Interviewer: The target is a type ISP restriction/modification enzyme from Borreliella, possibly a single domain of it. The binder is a 65-residue minibinder.

Target sequence: MLFLDKKFTAEEILGYIYAILYSNIYRDRFYEHLQIDFPKIIFVDNADIFVTLGKLGTDLINSHLVKVVPTININIGKCFSFLDETLKQNSIIEKVFYKEETNELYYNQTSRFINVSKEVYNYTIGSYQTLKSYLTYRKGREMPSKEVEHLEKVIKTIHYTIGIQKKIDSIISNLKEFNENFTLKSA

Starting binder: MSSSKFVRKLKKLFDDVVKEHDEALKEFLGEEEAEEFSRFLRSALRNVLSSLSENPSSIRLFRRR

The predicted pose of the binder on its target:
Amino acid sequence: MLFLDKKFTAEEILGYIYAILYSNIYRDRFYEHLQIDFPKIIFVDNADIFVTLGKLGTDLINSHLVKVVPTININIGKCFSFLDETLKQNSIIEKVFYKEETNELYYNQTSRFINVSKEVYNYTIGSYQTLKSYLTYRKGREMPSKEVEHLEKVIKTIHYTIGIQKKIDSIISNLKEFNENFTLKSA
Amino acid sequence: MSSSKFVRKLKKLFDDVVKEHDEALKEFLGEEEAEEFSRFLRSALRNVLSSLSENPSSIRLFRRR
């Protein structure tokens, strides 16, 4: 504990723990077994790596709490209710369909979110596919403009989150103690 | 800051984040599925906090080489 209270804030340590728990490497290895037992979080013994992972974890926290919405590409997740020139937006969620060849997530015949990568569509929290579950849960209901705007924000947030997770996993995959200690018998 | 004060602050931060995360998840997944994942996240974070509270010196963040 000397290192924690002398060199790092509680916020930095929380960020580190969050990054590890949301690492795809960690989740892939431990999700199935966490229902029975929880392995200890392995702490790195390199301060620069610890700080880097901590900052990435803080970015995840802010992204997951929707405190900061990145606007890097306004068209990521933009919703279109495209019909012919004579039809209005269909606001009813009828069928959730992901069109991989065009990166479009439909919620009825004509309404869809564009620039939804397969990684974003497949993004899960726990065992639940976030975007598919959200829309499926609301099948038969209207999708008013306020909810459309919210889901556009969620898609952008997921896109950003995946980028952060890739950076975390890149760092973790280069650390032998993490690869060796992510067996069921963490050290 | 003393080790006890530090752990209490860390616990408060965890509790706040877990609460906000739980609320965000309900919007995405519905209440039942959000509760399942929030229980998982809460349990994992509390295991870390319990380890820090029971034996704070057992965490080895910066071993000198």

How does the starting design sit on the target?

Designer: It has three helices joined by loops, but the model settles on no placement it trusts, so I can't name any starting contacts. Structures and verdicts alike are computed: each statement about binding goes back to a score calculated for a modelled interface, and no measurement stands behind any of them.

Interviewer: The first variant is G30P/F37Y/L52V/R63H. What does it do?

Designer: The modelled interface improves greatly, and all four replacements carry forward. There is now a confident pose to read. P30, in the loop after helix 1, rests against target Y128. Y37, on helix 2, hydrogen-bonds to target R27 and lies against Y31 and I125. V52 and H63 have no steady contact. A plausible reason is that tyrosine offers both an aromatic face and a polar group, where phenylalanine has only the former. With no trusted earlier pose and four changes at once, though, the credit can't be divided.

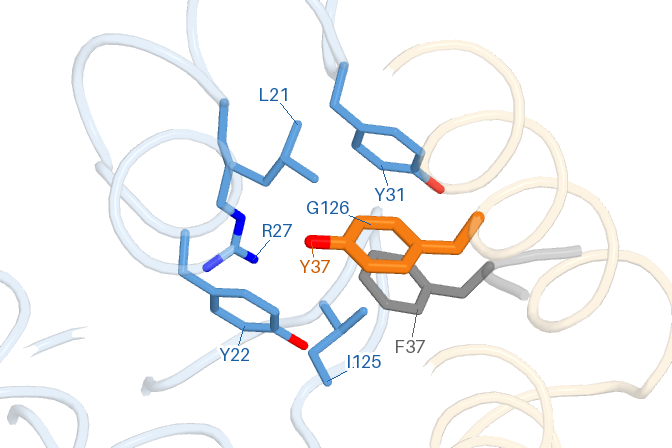
F37Y on the binder, old side chain in gray and new in orange, with target residues R27, Y31 and I125 among those in blue. In every panel, a dashed line is a polar contact in that particular model; the discussion ignores those that don't recur across predictions.

Interviewer: Next, H21Y/A24V, both on helix 1. Does the current lead change?

Designer: It does: this variant is expected to enhance affinity by a clear margin, and it becomes the lead. H21 had been hydrogen-bonding to target Y22 and touching its ring. After a shift in the pose, Y21 lies against target H64 and L65 instead. Position 24, previously without a steady contact, now has a valine against L65. Elsewhere, binder E20 gains a salt bridge with target K67, and Y37 swaps its hydrogen bond from R27 to Y22. The likely benefit is more nonpolar surface facing L65, but the two replacements and the shift can't be separated.

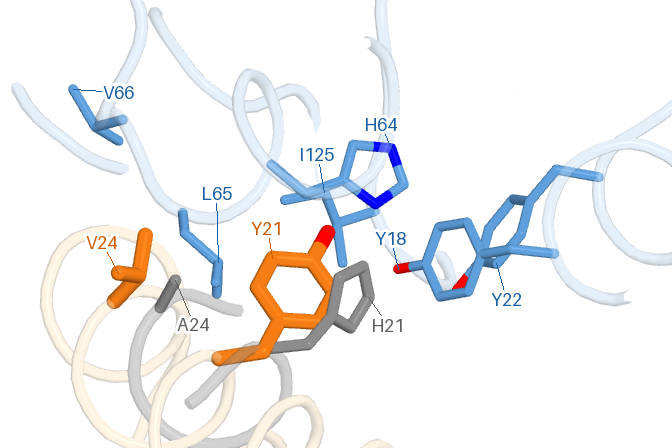
H21Y and A24V on the binder, with target residues Y22, H64 and L65.

Interviewer: Then L25M/F28Y/P30N, around the end of helix 1 and the loop after it?

Designer: The modelled interface deteriorates sharply, so the lead keeps L25, F28 and P30. In the lead, L25 touches target I125, F28 nestles among T130, Y134 and V154, and P30 leans on Y128 and Y137. In the variant, M25 has no steady contact and N30 only grazes Y137 and R138. Y28 gains a hydrogen bond to T157 and sits against V66, V154 and T157, but the whole pose moves. Putting polar groups at two nonpolar contact points probably costs more than that bond returns, though no single replacement can be blamed.

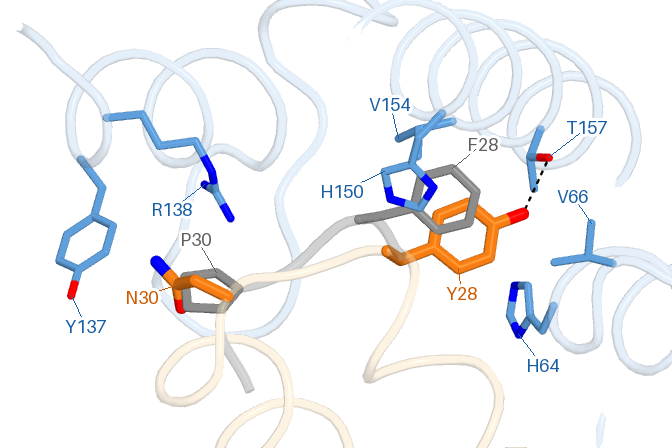
F28Y and P30N on the binder, the old binder laid onto the new pose, with target residues V154, T157, Y137 and R138.

Interviewer: What about E33M/L45W, two changes on helix 2?

Designer: This one is expected to reduce affinity severely, and the lead stands. M33 keeps the contact E33 had with target Y128. W45 actually reaches more of the target than L45 did, touching I17 and Y18 as well as L21. Yet the pose shifts, Y37 loses its hydrogen bond to Y22, and L41 loses its contact with the same residue. Tryptophan's size may be what forces the shift, but the pair doesn't prove it.

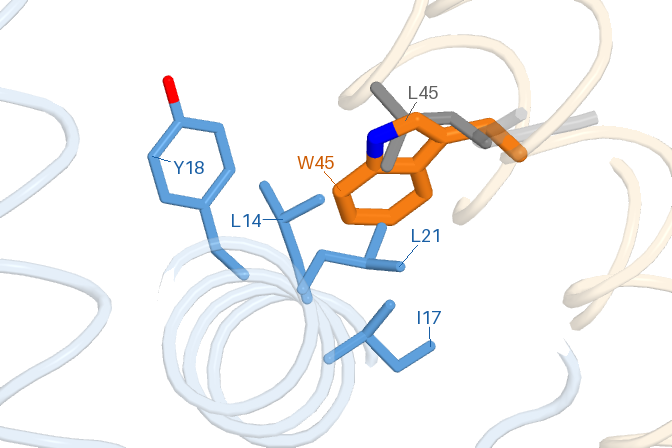
L45W on the binder, with target residues I17, Y18 and L21.

Interviewer: And K9H/Y37L/I59F/H63W, spread across the binder?

Designer: A steep decline in the modelled interface; none of the four is kept. K9, on helix 1, contacts target A10 and forms a salt bridge with E11; H9 keeps only the A10 contact. L37 has no hydrogen bond to Y22 and merely skims I125. On helix 3, F59 gains a firmer contact with target F43, while position 63 has no steady contact either way. Losing a charge pair and a hydrogen bond together is a reasonable explanation, though the share of each is unknown.

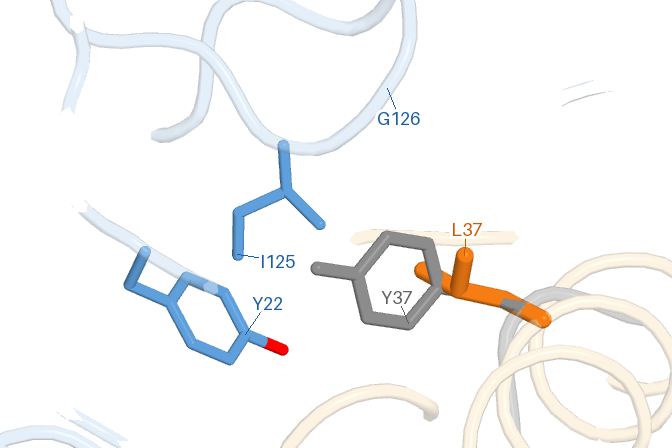
Y37L on the binder, with target residues Y22 and I125.

Interviewer: Now helix 3 alone, with I59L/R60G. Which way does it go?

Designer: Neither way: predicted affinity is essentially unchanged, and the lead stays as it was. L59 lies more firmly against target F43 than I59, which only brushes it. Position 60 has no steady contact before or after. Leucine and isoleucine are similar in size and greasiness, which fits so small an effect.

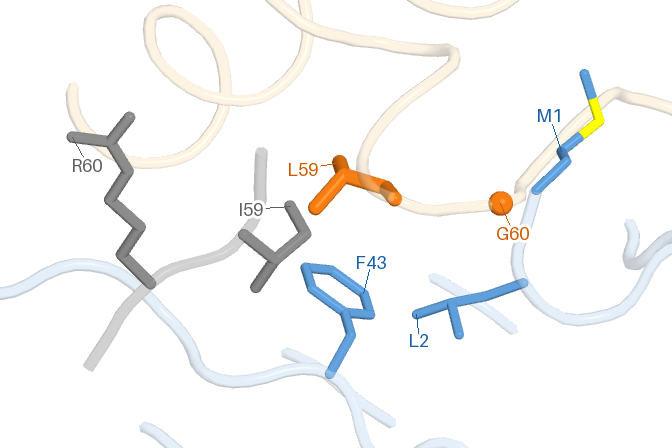
I59L and R60G on the binder, the old binder laid onto the new pose, with target residue F43.

Interviewer: L10M/V48W puts one replacement on helix 1 and one on helix 2. What follows?

Designer: The modelled interface deteriorates badly, and the lead keeps L10 and V48. M10 holds on to target A10 and I13 but loses L14. W48 keeps V48's contacts with I17 and I41 and adds F43. That list looks almost even, so the contacts don't explain the size of the drop. Crowding by the much larger tryptophan is possible, but unproven.

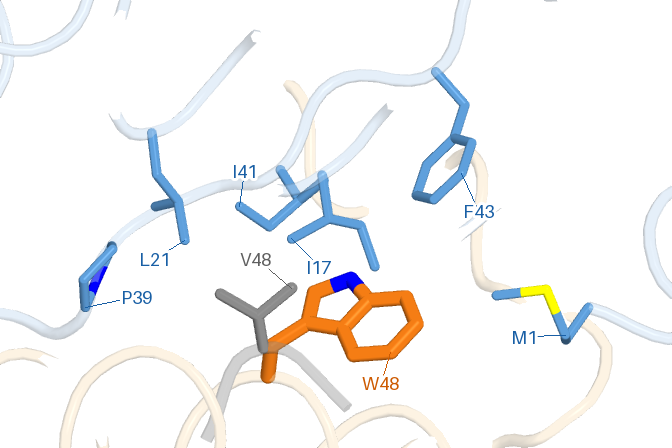
V48W on the binder, with target residues I17, I41 and F43.

Interviewer: Next comes F40W/S51Q/I59L, with two replacements on helix 2 and I59L again on helix 3.

Designer: Affinity is predicted to rise clearly, and all three join the current lead. F40 had no steady contact; W40 lies against target F30 and F38. S51 only brushed K40, whereas Q51 rests on K40 and I41 and its side chain hydrogen-bonds to the backbone of I41. L59 again meets F43. The pose shifts too, bringing binder S43 to F38 and F62 to F43. A broad aromatic ring suits the F30 and F38 patch, and since I59L made little difference alongside R60G, the gain more likely comes from positions 40 and 51, separately or together.

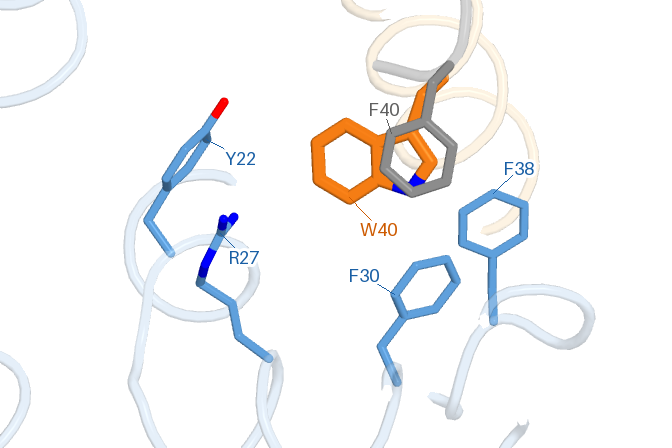
F40W on the binder, with target residues F30 and F38.

Interviewer: How does L13Q/S57Y/S58R compare with that lead?

Designer: It is plainly worse in the predictions and isn't adopted. On helix 1, L13 touches target A10 and E11. Q13 gains a hydrogen bond to E11 but gives up A10. On helix 3, Y57 finds no steady contact and R58 just grazes I41. W40 also loses F38. Swapping a greasy side chain for a polar one beside A10 may be the cost, but three changes leave that open.

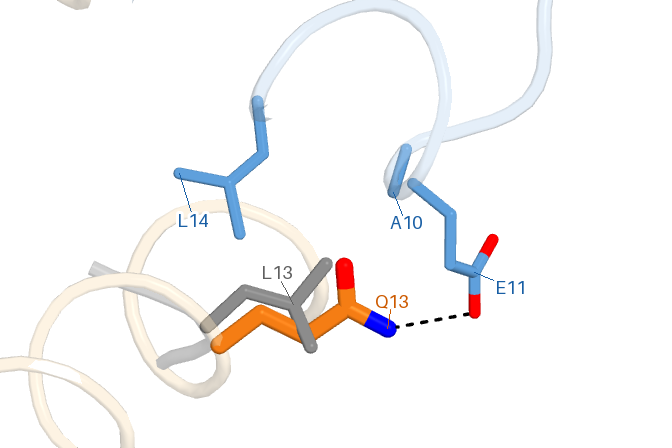
L13Q on the binder, with target residues A10 and E11.

Interviewer: F14M/L29M/Q51D/F62S trims several contact residues at once. What is the result?

Designer: Overall, the modelled interface holds level, and the lead is retained. M14 keeps target L14 but loses I17, and M29 keeps both I125 and Y128. D51 loses the hydrogen bond and only skims K40. S62 gives up I13, F43 and F50 for a faint touch on D45. The contacts would suggest a loss, so they don't account for this result; opposing effects could be cancelling.

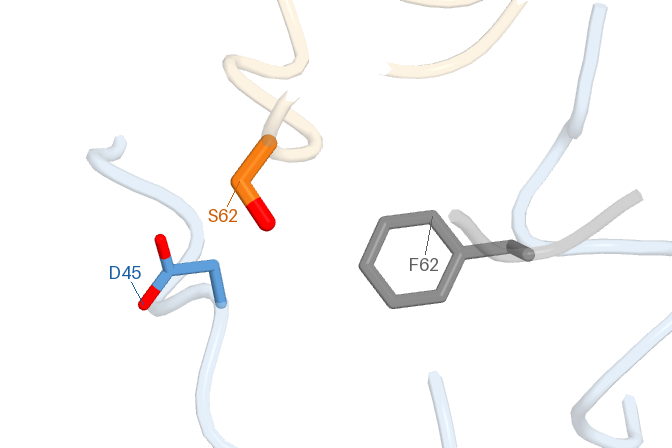
F62S on the binder, the old binder laid onto the new pose, with target residue D45.

Interviewer: And E33A/S43R/S58R?

Designer: No real change is predicted, so the lead remains. A33 still touches target Y128, R43 still touches F38, and position 58 has no steady contact in either version. With the contacts preserved, a level result is unsurprising.

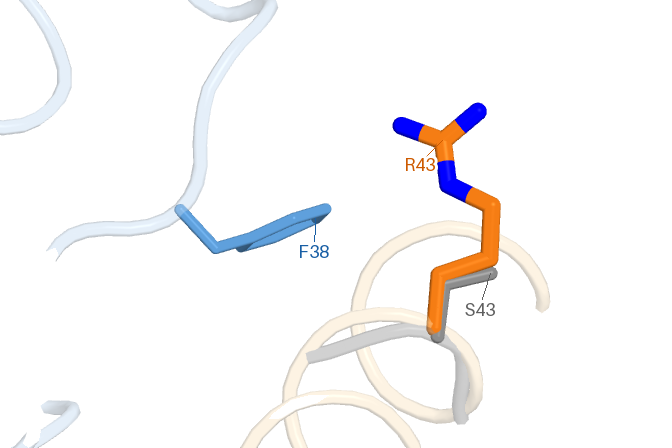
S43R on the binder, with target residue F38.

Interviewer: E20I/A44M/R65Y touches helix 1, helix 2 and the tail. What happens there?

Designer: It is expected to reduce affinity heavily, and the lead is unaltered. I20 keeps target L65 but can't hold the salt bridge with K67. M44 extends A44's contacts with L21 and F38 to Y26 and F30. Y65 loses R65's contact with L4, and L10 and V17 lose contacts on helix 1. The missing charge pair is a likely contributor, but nothing isolates it.

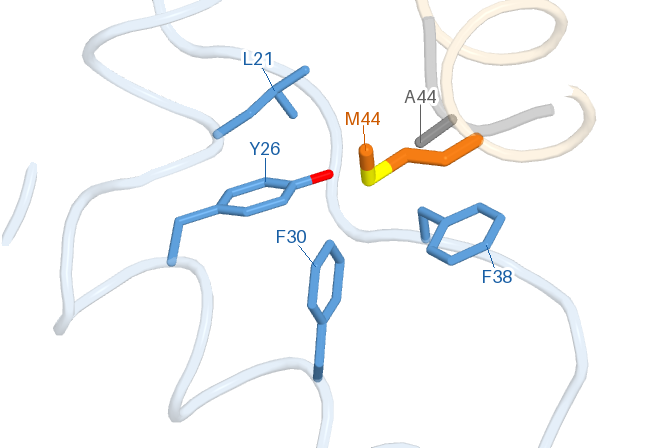
A44M on the binder, with target residues L21, Y26, F30 and F38.

Interviewer: Position 45 returns in L45F/S53D. Does phenylalanine behave like tryptophan?

Designer: Not here: the interface is predicted to be about as good as the lead's, which stays in place. F45 trades target L21 for I17, and position 53 has no steady contact. One greasy contact replaces another, which may be why little changes, even though F14 loses I17 and F62 loses F43.

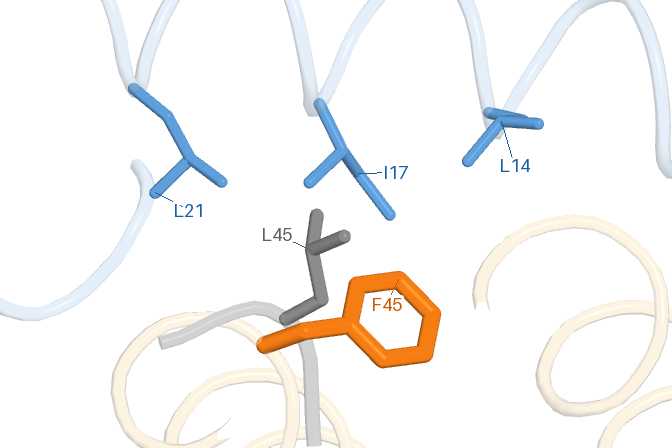
L45F on the binder, with target residues I17 and L21.

Interviewer: What does L29M/S58R do?

Designer: Very little; predicted affinity is on a par with the lead, which is kept. M29 preserves L29's contacts with target I125 and Y128, as one flexible nonpolar side chain can for another. R58 only grazes F43, and Q51 loses I41.

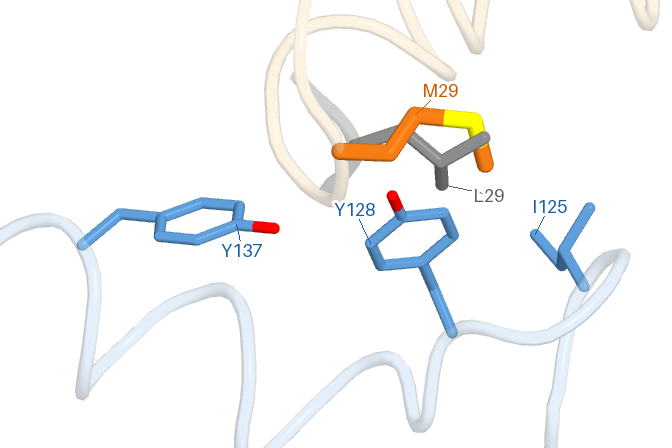
L29M on the binder, with target residues I125 and Y128.

Interviewer: And L13Q/S58R, without the change at 57?

Designer: The modelled interface deteriorates clearly, and the lead is unchanged. Q13 again bonds to target E11 and loses A10, while R58 touches nothing steadily. S58R made little difference in two other variants, so L13Q is the probable cause, and the lost greasy contact seems to outweigh the new bond.

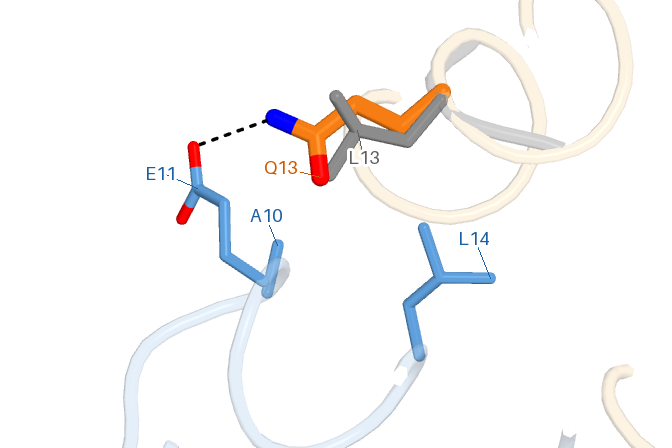
L13Q on the binder, with target residues A10 and E11.

Interviewer: So which design finishes as the best?

Designer: The one carrying G30P/F37Y/L52V/R63H, H21Y/A24V and F40W/S51Q/I59L. Its predicted interface is confident and far better than the start's.

Final binder: MSSSKFVRKLKKLFDDVVKEYDEVLKEFLPEEEAEEYSRWLRSALRNVLSQVSENPSSLRLFHRR

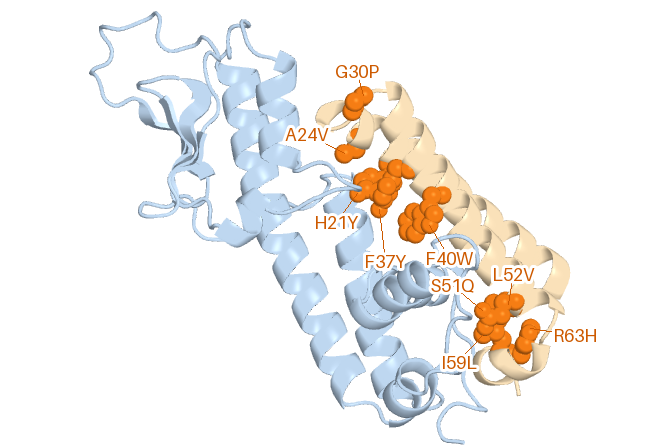
The whole final complex, target in pale blue and binder in pale orange, with the side chains that differ from the start as orange spheres.

Interviewer: What does this target want from a binder?

Designer: The predictions favor a greasy helix 1 with charges at its edges. L10, L13 and F14 line target A10, I13, L14 and I17, and L13 is the best-supported of these: glutamine there does worse twice. K9 and E20 pair with E11 and K67, and both variants that break a pair fall sharply, though always in company. Y21 and V24 cover L65.

Around the turn, L25, F28 and P30 meet I125, Y134 and Y128, and a nonpolar character looks wise, though those three were only tested together. Methionine serves as well as leucine at 29.

On helix 2, Y37 offers a ring plus a hydrogen bond to Y22, W40 covers F30 and F38, and L41, A44, L45 and V48 fill the space near Y22, L21 and I17. Be wary of tryptophan at 45 or 48: both variants containing it drop sharply, without proof that it is to blame. Phenylalanine is tolerated at 45. Q51 is a reasonable choice, but not clearly essential.

Helix 3 adds L59 and F62 against F43, and looks more forgiving. Above all, more contacts don't guarantee a better prediction; keeping the pose matters too.